The target is the lipopolysaccharide export system protein LptA from Rhodobacterales, possibly a single domain of it.

Target sequence: MKSLRLAMIFVAFGFSVAAQSTVSFGGLDRDSSQPIEIVSDQLEVDQNTGNALFTGNVVATQGDITLTGNSVQVYYTQGDGSRIDEVHATGNVTLVTPTEAAEAQTAVYDVDAGSIVMTDDVLVTQGQSAIAGSRLTVDLETGQGRMEGRVRSVIQTDTQ

Starting binder, an 83-residue minibinder and the first running best: GVTVELEYEDEDGEIEVEKAEIRNEEEMEEAMRKYQGKYPIVKKPRLRILPNPDDEEDFGKILYYAIGAAAVIVLALRKKKKQ

Computed backbone of the complex, before any changes:
């Protein structure tokens, strides 16, 4: 006598919620009407795709926000109408605001999702505190970031 | 819409500045249709993107128009180099 094993034995996966380190990015409050300036060693524009590629010592600024990297590629998605889809920065990427600095090897801005994902050797500093990990996801509407992957933190308070 | 200024180093090592404006979707579509083909590589660019403050355009649209304006300038550089 075997109890009926239903063919619908579904493996209920317990969700293991690893402790996440949250980071607040107050310095991402930007005025999108301010001029944007991009400087690099080279620019290529691919008219067939609408993509643009900046290479070599790339520095992009708007207001008080500065992005640097070895390469910045802007992607235009023809299937999604008339919009920029993603912006990819690679190679020693830094993102600096008046209150935070973030470093990584790669950063991807997803325009539709309103998010930035930084990956590989991620470090965020704010004042004298630092949080390191392998992947940082930032929601641009809220300024809330989530750091994942061997998260390490140093919170330095002066002896006051 | 946006106005774009592109500063760059020409073949003689001199700094040049060019401007282009994309005011709306109709101008963007015209620019993409008119300017086809391979684009030259631009050396030491400084691209300034100047959004029109009277327009209510999100960041994705601002970048979209900026790339179009940059393409207009870059393709004009190709035409200048032809003999």
């Amino acid at each position: 006598m075997k109890s009926l094993r239903l063919a619908m034995i579904f493996v209920a996966f317990g969700f293991s919620v690893a402790a996440q380190s949250t980071v607040s990015f107050g310095g991402l409050d930007r005025d999108s009407s301010q001029p944007i300036e991009i400087v690099s060693d080279q620019l290529e524009v691919d008219q067939n795709t609408g993509n643009a590629l900046f290479t070599g010592n790339v520095v992009a600024t708007q207001g008080d926000i500065t992005l640097t990297g070895n390469s910045v590629q802007v992607y235009y998605t023809q299937g999604d109408g008339s919009r920029i889809d993603e912006v990819h920065a690679t190679g020693n990427v830094t993102l600096v605001t008046p209150t935070e600095a973030a470093e990584a090897q790669t950063a991807v801005y997803d325009v539709d999702a309103g998010s930035i994902v930084m990956t590989d050797d991620v470090l965020v500093t704010q004042g004298q505190s630092a949080i390191a990990g392998s992947r940082l996801t930032v929601d641009l509407e809220t300024g809330q970031g989530r750091m994942e992957g061997r998260v390490r933190s140093v919170i330095q308070t002066d002896t006051q | 819409g946006v106005t774009v200024e592109l500063e760059y180093e020409d073949e003689d090592g001199e700094i040049e500045v060019e401007k282009a404006e994309i005011r709306n979707e109709e101008e963007m579509e015209e620019a993409m249709r008119k300017y086809q083909g391979k684009y030259p590589i631009v050396k030491k660019p400084r691209l300034r993107i100047l959004p029109n403050p009277d327009d209510e355009e999100d960041f994705g649209k601002i970048l979209y128009y900026a790339i179009g304006a940059a393409a207009v300038i870059v393709l004009a550089l190709r035409k200048k180099k032809k003999q």

Both the complexes and the binding outcomes described here were computed from models, not measured at the bench.

The first step combined leucine 47 to isoleucine and isoleucine 49 to methionine, both on the binder's strand 4. The sequence containing the pair was predicted to bind the target much more loosely, so the running best stayed as it was. Both residues kept their backbone pairing, 47 with the target's Ile38 and 49 with Ile36, and their side chains still packed on the target's Phe54 and Ile36. Away from the mutations, binder Asp58 lost its salt bridge to target Arg83. That may have contributed, but it hardly accounts for so large a drop.

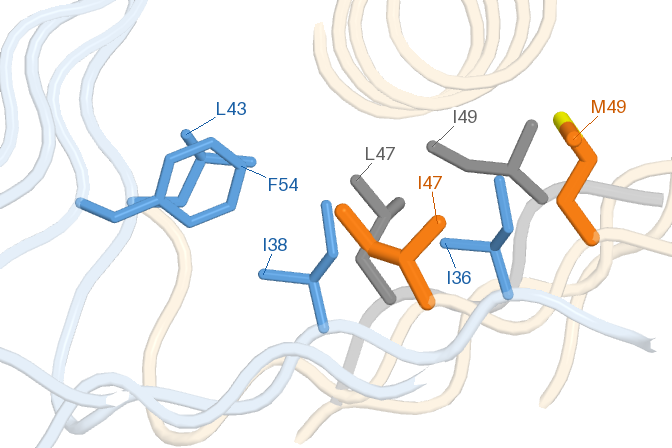
Close-up of leucine 47 to isoleucine and isoleucine 49 to methionine, with the old side chains gray, the new ones orange and target residues Ile36, Ile38, Leu43 and Phe54 blue. Here and below, any dashes link polar atoms that lie close in one sampled model; a bond that most other predictions lack is treated as absent in the text.

Let's talk about methionine 32 to arginine (helix 1), proline 40 to valine (strand 3) and aspartate 58 to serine (a loop). Together they were predicted to help binding, and all three were carried forward. Met32 had only grazed the target, while Arg32 hydrogen-bonded through its side chain to the backbone of Thr49. Pro40 had little contact; Val40 paired backbone to backbone with target Val45 and packed on it. Ser58 gave up the salt bridge to Arg83 and touched nothing steadily. A likely reason for the gain is that valine suits a strand better than proline does, though the three mutations were not separated.

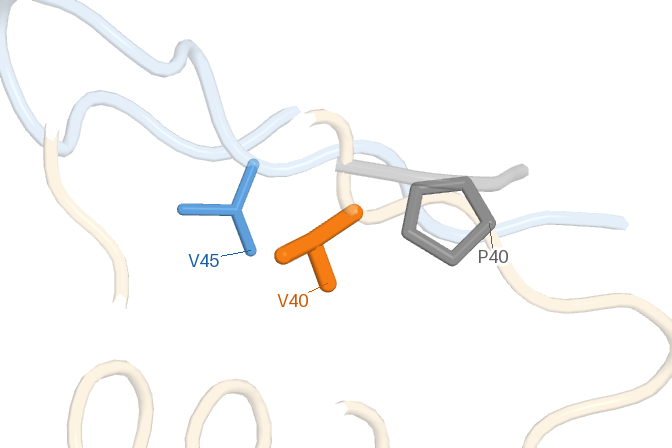
Close-up of proline 40 to valine, with target residue Val45.

The next step took valine 42 to alanine, leucine 47 to isoleucine and isoleucine 62 to glutamine. With these introduced, the predicted verdict for binding was no real change, and the running best stood. On strand 3, Ala42 kept the backbone pairing with target Leu43 but lost the side-chain packing there. Ile47 again reproduced leucine's contacts with Ile38 and Phe54. Residue 62, on helix 2, sat at the margin near Ile36 before and after, which probably explains why a polar side chain was tolerated.

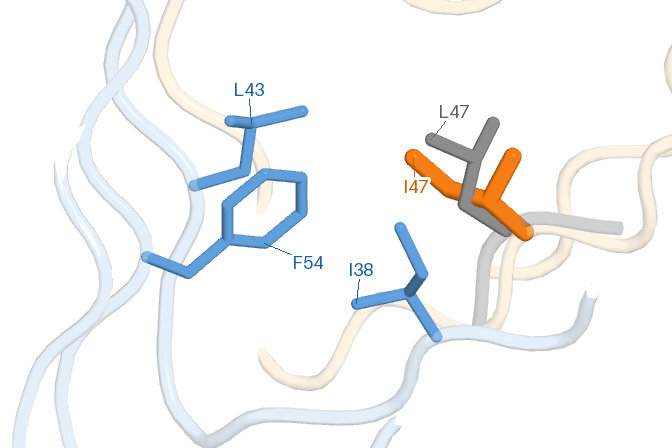
Close-up of leucine 47 to isoleucine, with target residues Ile38, Leu43 and Phe54.

Tyrosine 39 to phenylalanine, proline 45 to methionine and isoleucine 62 to valine, compared with the running best, were predicted to reduce affinity for the target, and were dropped. Phe39, on strand 3, actually packed on more of the target (Glu44, Val45 and Asp46) than Tyr39 had. On strand 4, Met45 kept its backbone pairing with Ser40 and swapped packing on Gln42 for Val39 and Phe54. Val62 stayed marginal. The contacts do not explain the loss.

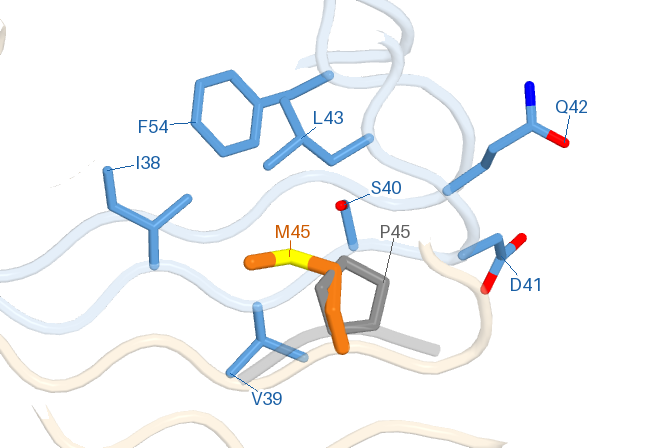
Close-up of proline 45 to methionine, with target residues Ile38 to Leu43 and Phe54.

With tyrosine 39 to tryptophan and tyrosine 64 to glutamate in place, the binder appeared, by prediction, to underperform the running best by a wide margin. It was not kept. Trp39 packed on target Glu44, Val45 and Asp46. On helix 2, Glu64 gave up Tyr64's packing on Tyr76 and Ser82, kept Arg83, and hydrogen-bonded through its side chain to the backbone of Ile84. Elsewhere, Val42 and Ile67 lost packing on Leu43 and Val45. Trp39's bulk may have been hard to fit, but this step alone could not say which mutation mattered.

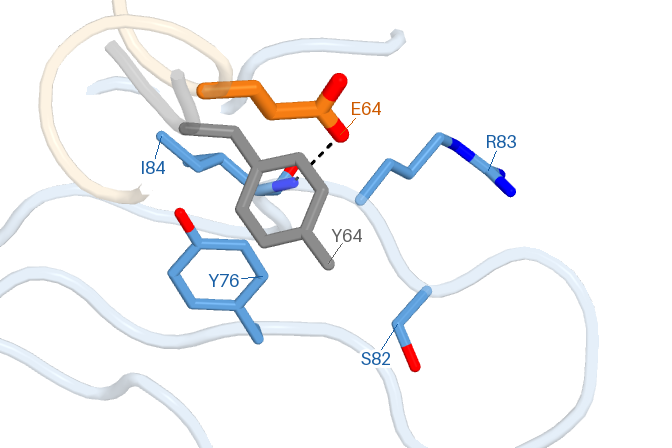
Close-up of tyrosine 64 to glutamate, with target residues Tyr76, Ser82, Arg83 and Ile84.

Isoleucine 62 to glutamine and tyrosine 64 to glutamate came next. Put simply, the pair was predicted to make the binder stick to the target about as before, and the running best did not change. Gln62 still only skimmed Ser32 and Ile36. Glu64 packed on Tyr76 and Ile84, where Tyr64 had used Tyr76, Ser82 and Arg83. Since glutamate 64 was tolerated here, tryptophan 39 became the likelier culprit in the previous step, or else its combination with glutamate 64.

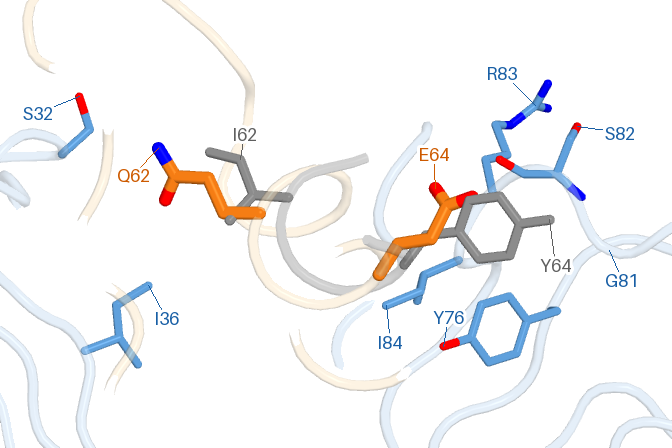
Close-up of tyrosine 64 to glutamate and isoleucine 62 to glutamine, with target residues Ser32, Ile36, Tyr76 and Gly81 to Ile84.

The sequence containing valine 40 to phenylalanine and isoleucine 67 to methionine was predicted to bind the target with roughly unchanged tightness, and was not adopted. Phe40 kept both the backbone pairing with Val45 and the packing on it. On helix 2, Met67 held on to Ala52 but let go of Val45 and Val74. Lys61 lost its side-chain hydrogen bond to the backbone of Ser82, while Tyr64 gained one to the same residue. Both new side chains were still hydrophobic, which probably helped them pass.

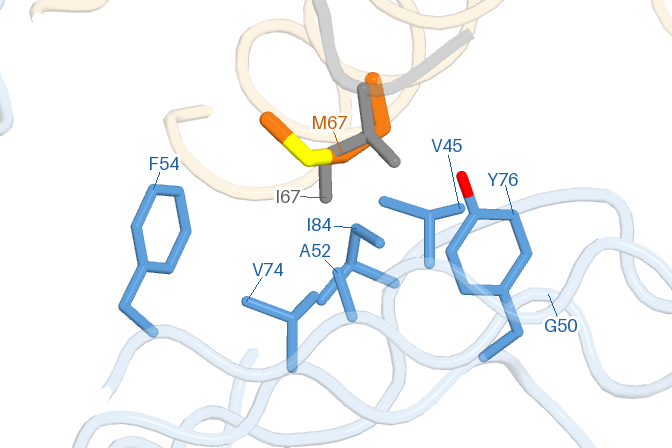
Close-up of isoleucine 67 to methionine, with target residues including Val45, Ala52, Val74 and Ile84.

Let's talk about tyrosine 35 to lysine and lysine 43 to glutamate. The pair was predicted to hurt binding badly, and the running best stayed put. Tyr35, on helix 1, had packed on target Val45; Lys35 packed on Gln47 instead. On strand 3, Lys43 had sat loosely near Asp41, and Glu43 hydrogen-bonded to Gln42. Putting a negative charge near the target's Asp41 is a plausible cause, but losing the aromatic ring at 35 could matter just as much.

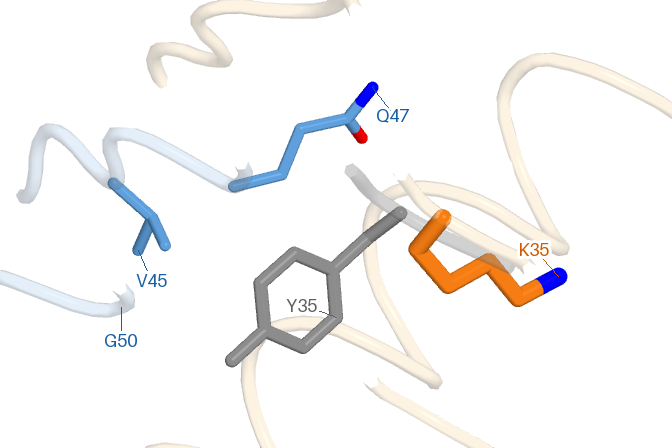
Close-up of tyrosine 35 to lysine, with target residues Val45, Gln47 and Gly50.

This step introduced arginine 32 to leucine, isoleucine 49 to arginine and isoleucine 67 to lysine. The predicted verdict for binding was severe impairment, and nothing was carried forward. The model was too unsure of the complex for its new contacts to be read. Before the change, Arg32 bonded to the backbone of Thr49, Ile49 packed on Ile36, and Ile67 packed on Val45, Ala52 and Val74. Placing charges at two hydrophobic contact points is the likely problem.

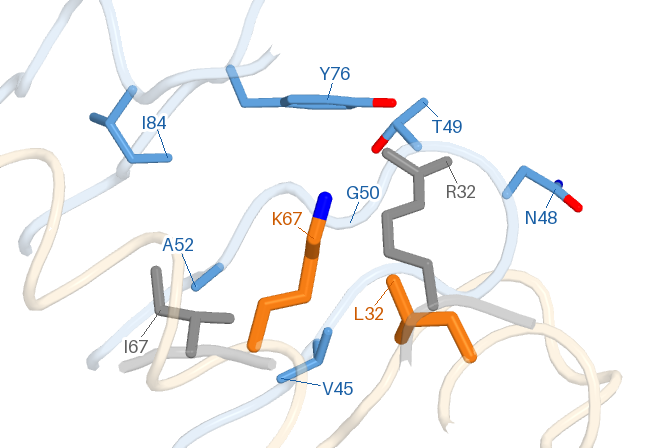
Close-up of isoleucine 67 to lysine and arginine 32 to leucine, the variant laid onto the earlier design's pose, with target residues including Val45, Thr49, Ala52 and Ile84.

Isoleucine 41 to leucine, leucine 47 to phenylalanine and leucine 63 to isoleucine, compared with the running best, were predicted to reduce affinity for the target sharply, and were rejected. Locally, little looked wrong. Leu41 kept its packing on Gln42 and Glu44, Phe47 added Ile38 to Phe54, and Ile63 added Val74 to Ile84. Val42 and Ile67, however, lost packing on Leu43 and Val45. Phenylalanine's extra size at 47 may have disturbed the fit, but the contacts do not settle it.

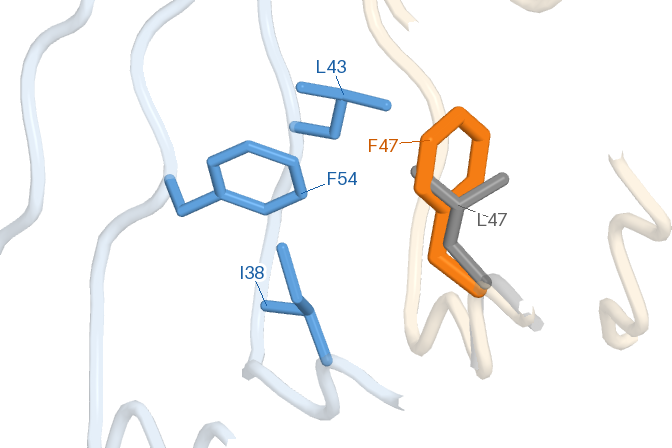
Close-up of leucine 47 to phenylalanine, with target residues Ile38, Leu43 and Phe54.

With tyrosine 39 to histidine and isoleucine 49 to threonine in place, the binder appeared, by prediction, to match the running best, which was retained. His39 hydrogen-bonded to target Glu44 and packed on Glu44 and Asp46, more than Tyr39 had managed. Thr49 kept the backbone pairing with Ile36 and swapped isoleucine's packing for a side-chain hydrogen bond to that residue's backbone. The new hydrogen bonds may have made up for the lost hydrophobic contact.

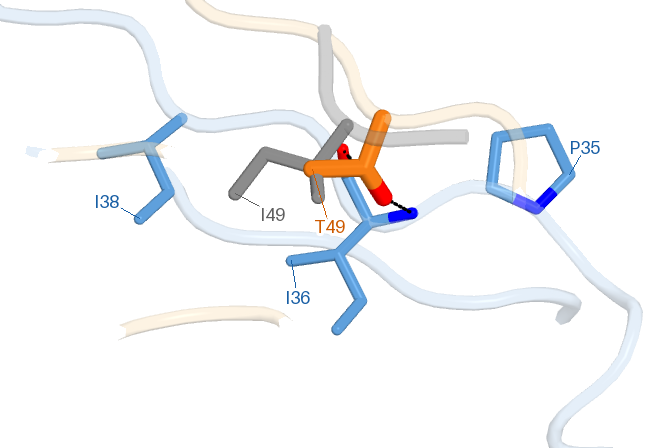
Close-up of isoleucine 49 to threonine, with target residues Pro35, Ile36 and Ile38.

Arginine 32 to histidine, tyrosine 35 to histidine and leucine 63 to arginine were tried together. Put simply, they were predicted to make this binder stick to the target far less tightly, and the running best held. His32 packed on Thr49, Gly50 and Tyr76, but His35 had no steady contact, and Arg63 only brushed Ile84, where Leu63 had packed. The whole binder shifted, and Phe59 lost Ile36 and Tyr109. A charged side chain replacing leucine in a hydrophobic spot is one likely cause.

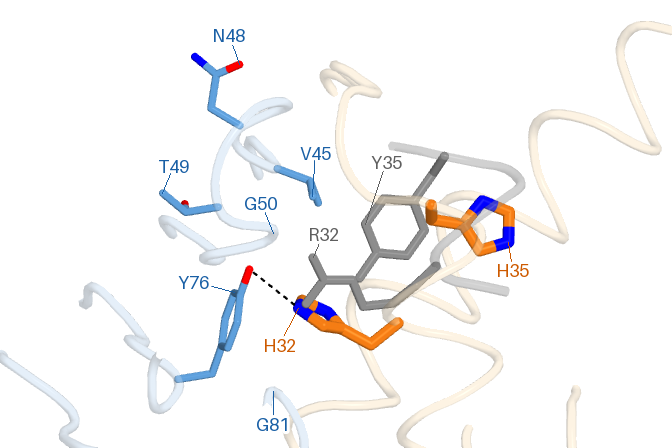
Close-up of arginine 32 to histidine and tyrosine 35 to histidine, with target residues including Val45, Thr49, Gly50 and Tyr76.

The sequence containing leucine 47 to tyrosine, lysine 61 to glutamate and tyrosine 64 to phenylalanine was predicted to bind the target much more loosely, and was set aside. Tyr47 kept its pairing with Ile38 and packed on both Ile38 and Phe54. Glu61 lost lysine's hydrogen bond to the backbone of Ser82, and Phe64 lost Tyr76 while keeping Ser82 and Arg83. As with phenylalanine, a large ring at 47 may have fitted poorly, but the other two mutations cannot be cleared.

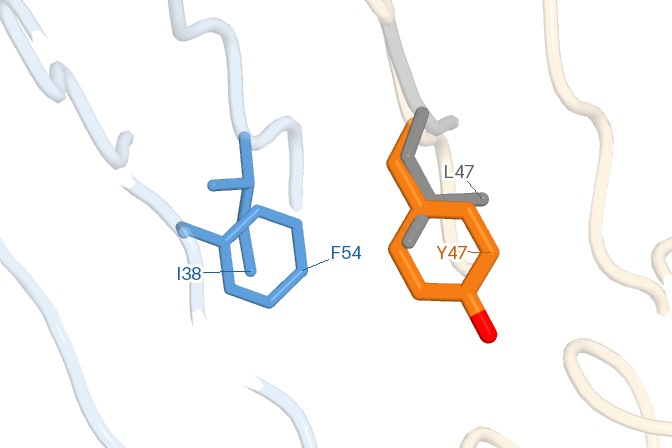
Close-up of leucine 47 to tyrosine, with target residues Ile38 and Phe54.

Let's talk about proline 45 to valine and leucine 50 to tyrosine, both on strand 4. The pair was predicted to help binding, and both mutations joined the running best. Val45 kept the backbone pairing with Ser40 and the packing on Gln42 and Leu43. Leu50 had no steady contact, whereas Tyr50 packed on target Pro35, a partner that aromatic rings often suit. Backbone hydrogen bonds also appeared from Gly37 to Asn48 and between Lys38 and Gln47, and Tyr39 now bonded to Glu44. The two mutations' shares in the gain are unknown.

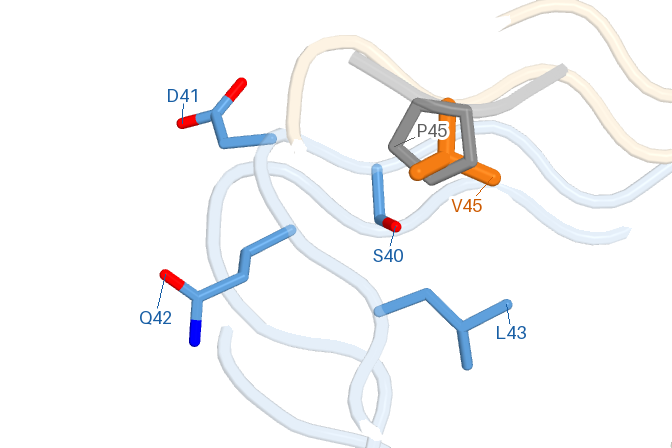
Close-up of proline 45 to valine, with target residues Ser40 to Leu43.

The next step made leucine 47 to lysine and phenylalanine 59 to histidine. With both introduced, the predicted verdict for binding was severe impairment, and the running best was kept. The complex was again modelled too uncertainly to read new contacts. Beforehand, Leu47 paired with Ile38 through its backbone, and Phe59, on helix 2, packed on Ile36, Tyr109 and Val111. Replacing two hydrophobic side chains with more polar ones probably weakened this greasy region.

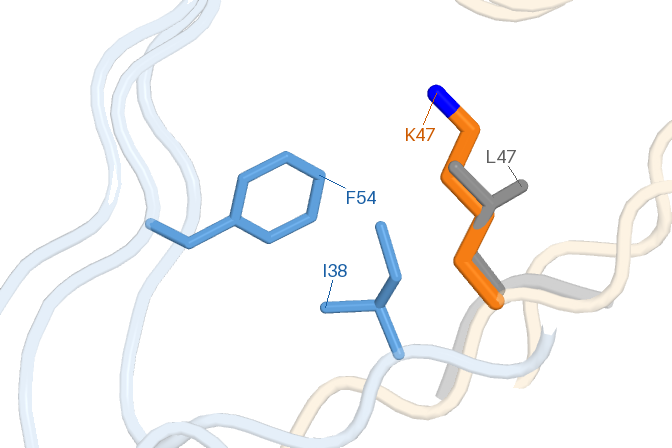
Close-up of leucine 47 to lysine, with target residues Ile38 and Phe54.

Lysine 38 to asparagine, leucine 63 to asparagine and tyrosine 64 to leucine, compared with the running best, were predicted to reduce affinity for the target heavily, and were discarded. Asn38, in a loop, kept its backbone pairing with Gln47. Asn63 traded packing on Ile84 for a hydrogen bond to Gln62, and Leu64 moved from Tyr76, Ser82 and Arg83 to Tyr109. The binder shifted again, costing Phe59 its packing on Ile36 and Tyr109. Polar asparagine in leucine's hydrophobic spot is a reasonable suspect.

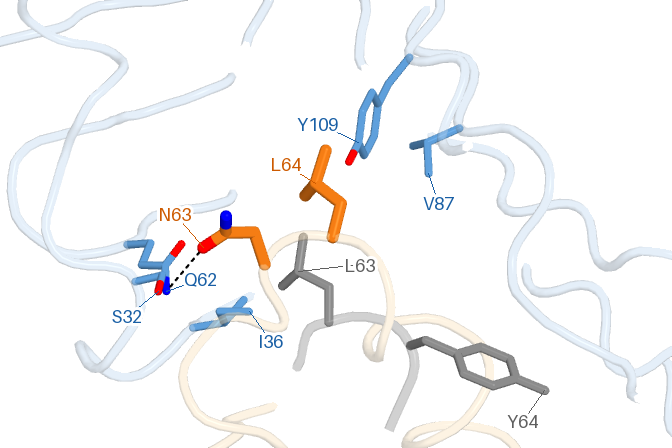
Close-up of tyrosine 64 to leucine and leucine 63 to asparagine, the old binder laid onto the new pose, with target residues Ser32, Ile36, Gln62, Val87 and Tyr109.

With tyrosine 39 to glutamate and isoleucine 41 to lysine in place, the binder appeared, by prediction, to match the running best, so neither was adopted. Glu39 lost the hydrogen bond to Glu44 and the packing on Glu44 and Asp46, and was left grazing Gln47. Lys41 still packed on Gln42 and Glu44. Its positive charge near Glu44 may have offset what glutamate 39 gave up.

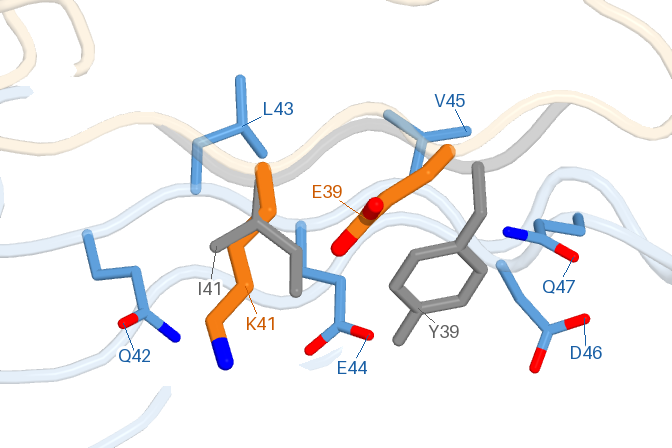
Close-up of isoleucine 41 to lysine and tyrosine 39 to glutamate, with target residues Gln42 to Gln47.

The overall best was therefore the starting design with arginine 32, valine 40, serine 58, valine 45 and tyrosine 50. It was predicted to bind far better than the start, with a confidently modelled interface.

Final sequence: GVTVELEYEDEDGEIEVEKAEIRNEEEMEEARRKYQGKYVIVKKVRLRIYPNPDDEESFGKILYYAIGAAAVIVLALRKKKKQ

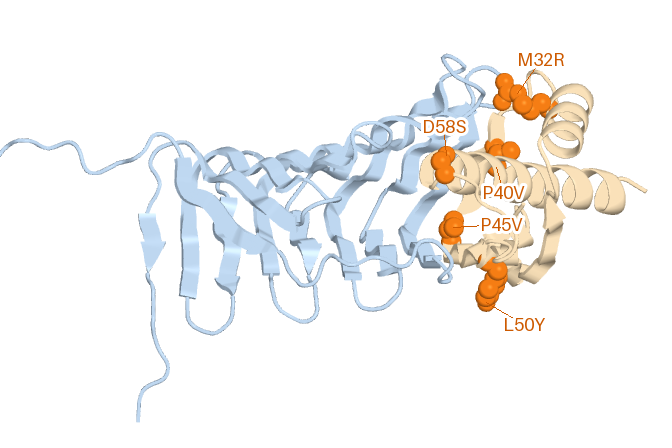
The whole final complex, with the target pale blue, the binder pale orange and the side chains that differ from the start shown as orange spheres.

What this target wants, as far as the predictions go, is a binder that continues its strands and covers the hydrophobic patches beside them. Strand 4 of the binder pairs with target residues 36 to 40, and strand 3 with 43 to 45. The predictions favor valine at 40 and 45, although each arrived with other mutations. Position 47 favors leucine: isoleucine was tolerated once, while phenylalanine, tyrosine and lysine appeared only in steps that failed badly. Position 49 accepts isoleucine or threonine; methionine and arginine came with large losses. Tyrosine at 50 looks useful against Pro35.

On helix 2, Phe59, Leu63 and Ile67 cover Ile36, Ile84, Val45 and their neighbors. The predictions favor keeping them hydrophobic, since every step that put a polar or charged side chain there did much worse, though always alongside other mutations. Methionine was tolerated at 67. Position 64 is less strict, as glutamate passed once.

The target's strand is rich in acids. Arg46 and Arg48, never varied, form salt bridges with Glu37, and lysine was accepted at 41 near Glu44. Glutamate at 43, near Asp41, is best avoided, though it was tested only together with lysine 35. Tyrosine at 35 is the safer choice. Position 39 tolerated histidine and glutamate, but tryptophan is suspect. Finally, contact lists are only a partial guide: several variants kept or gained contacts and were still predicted to bind worse.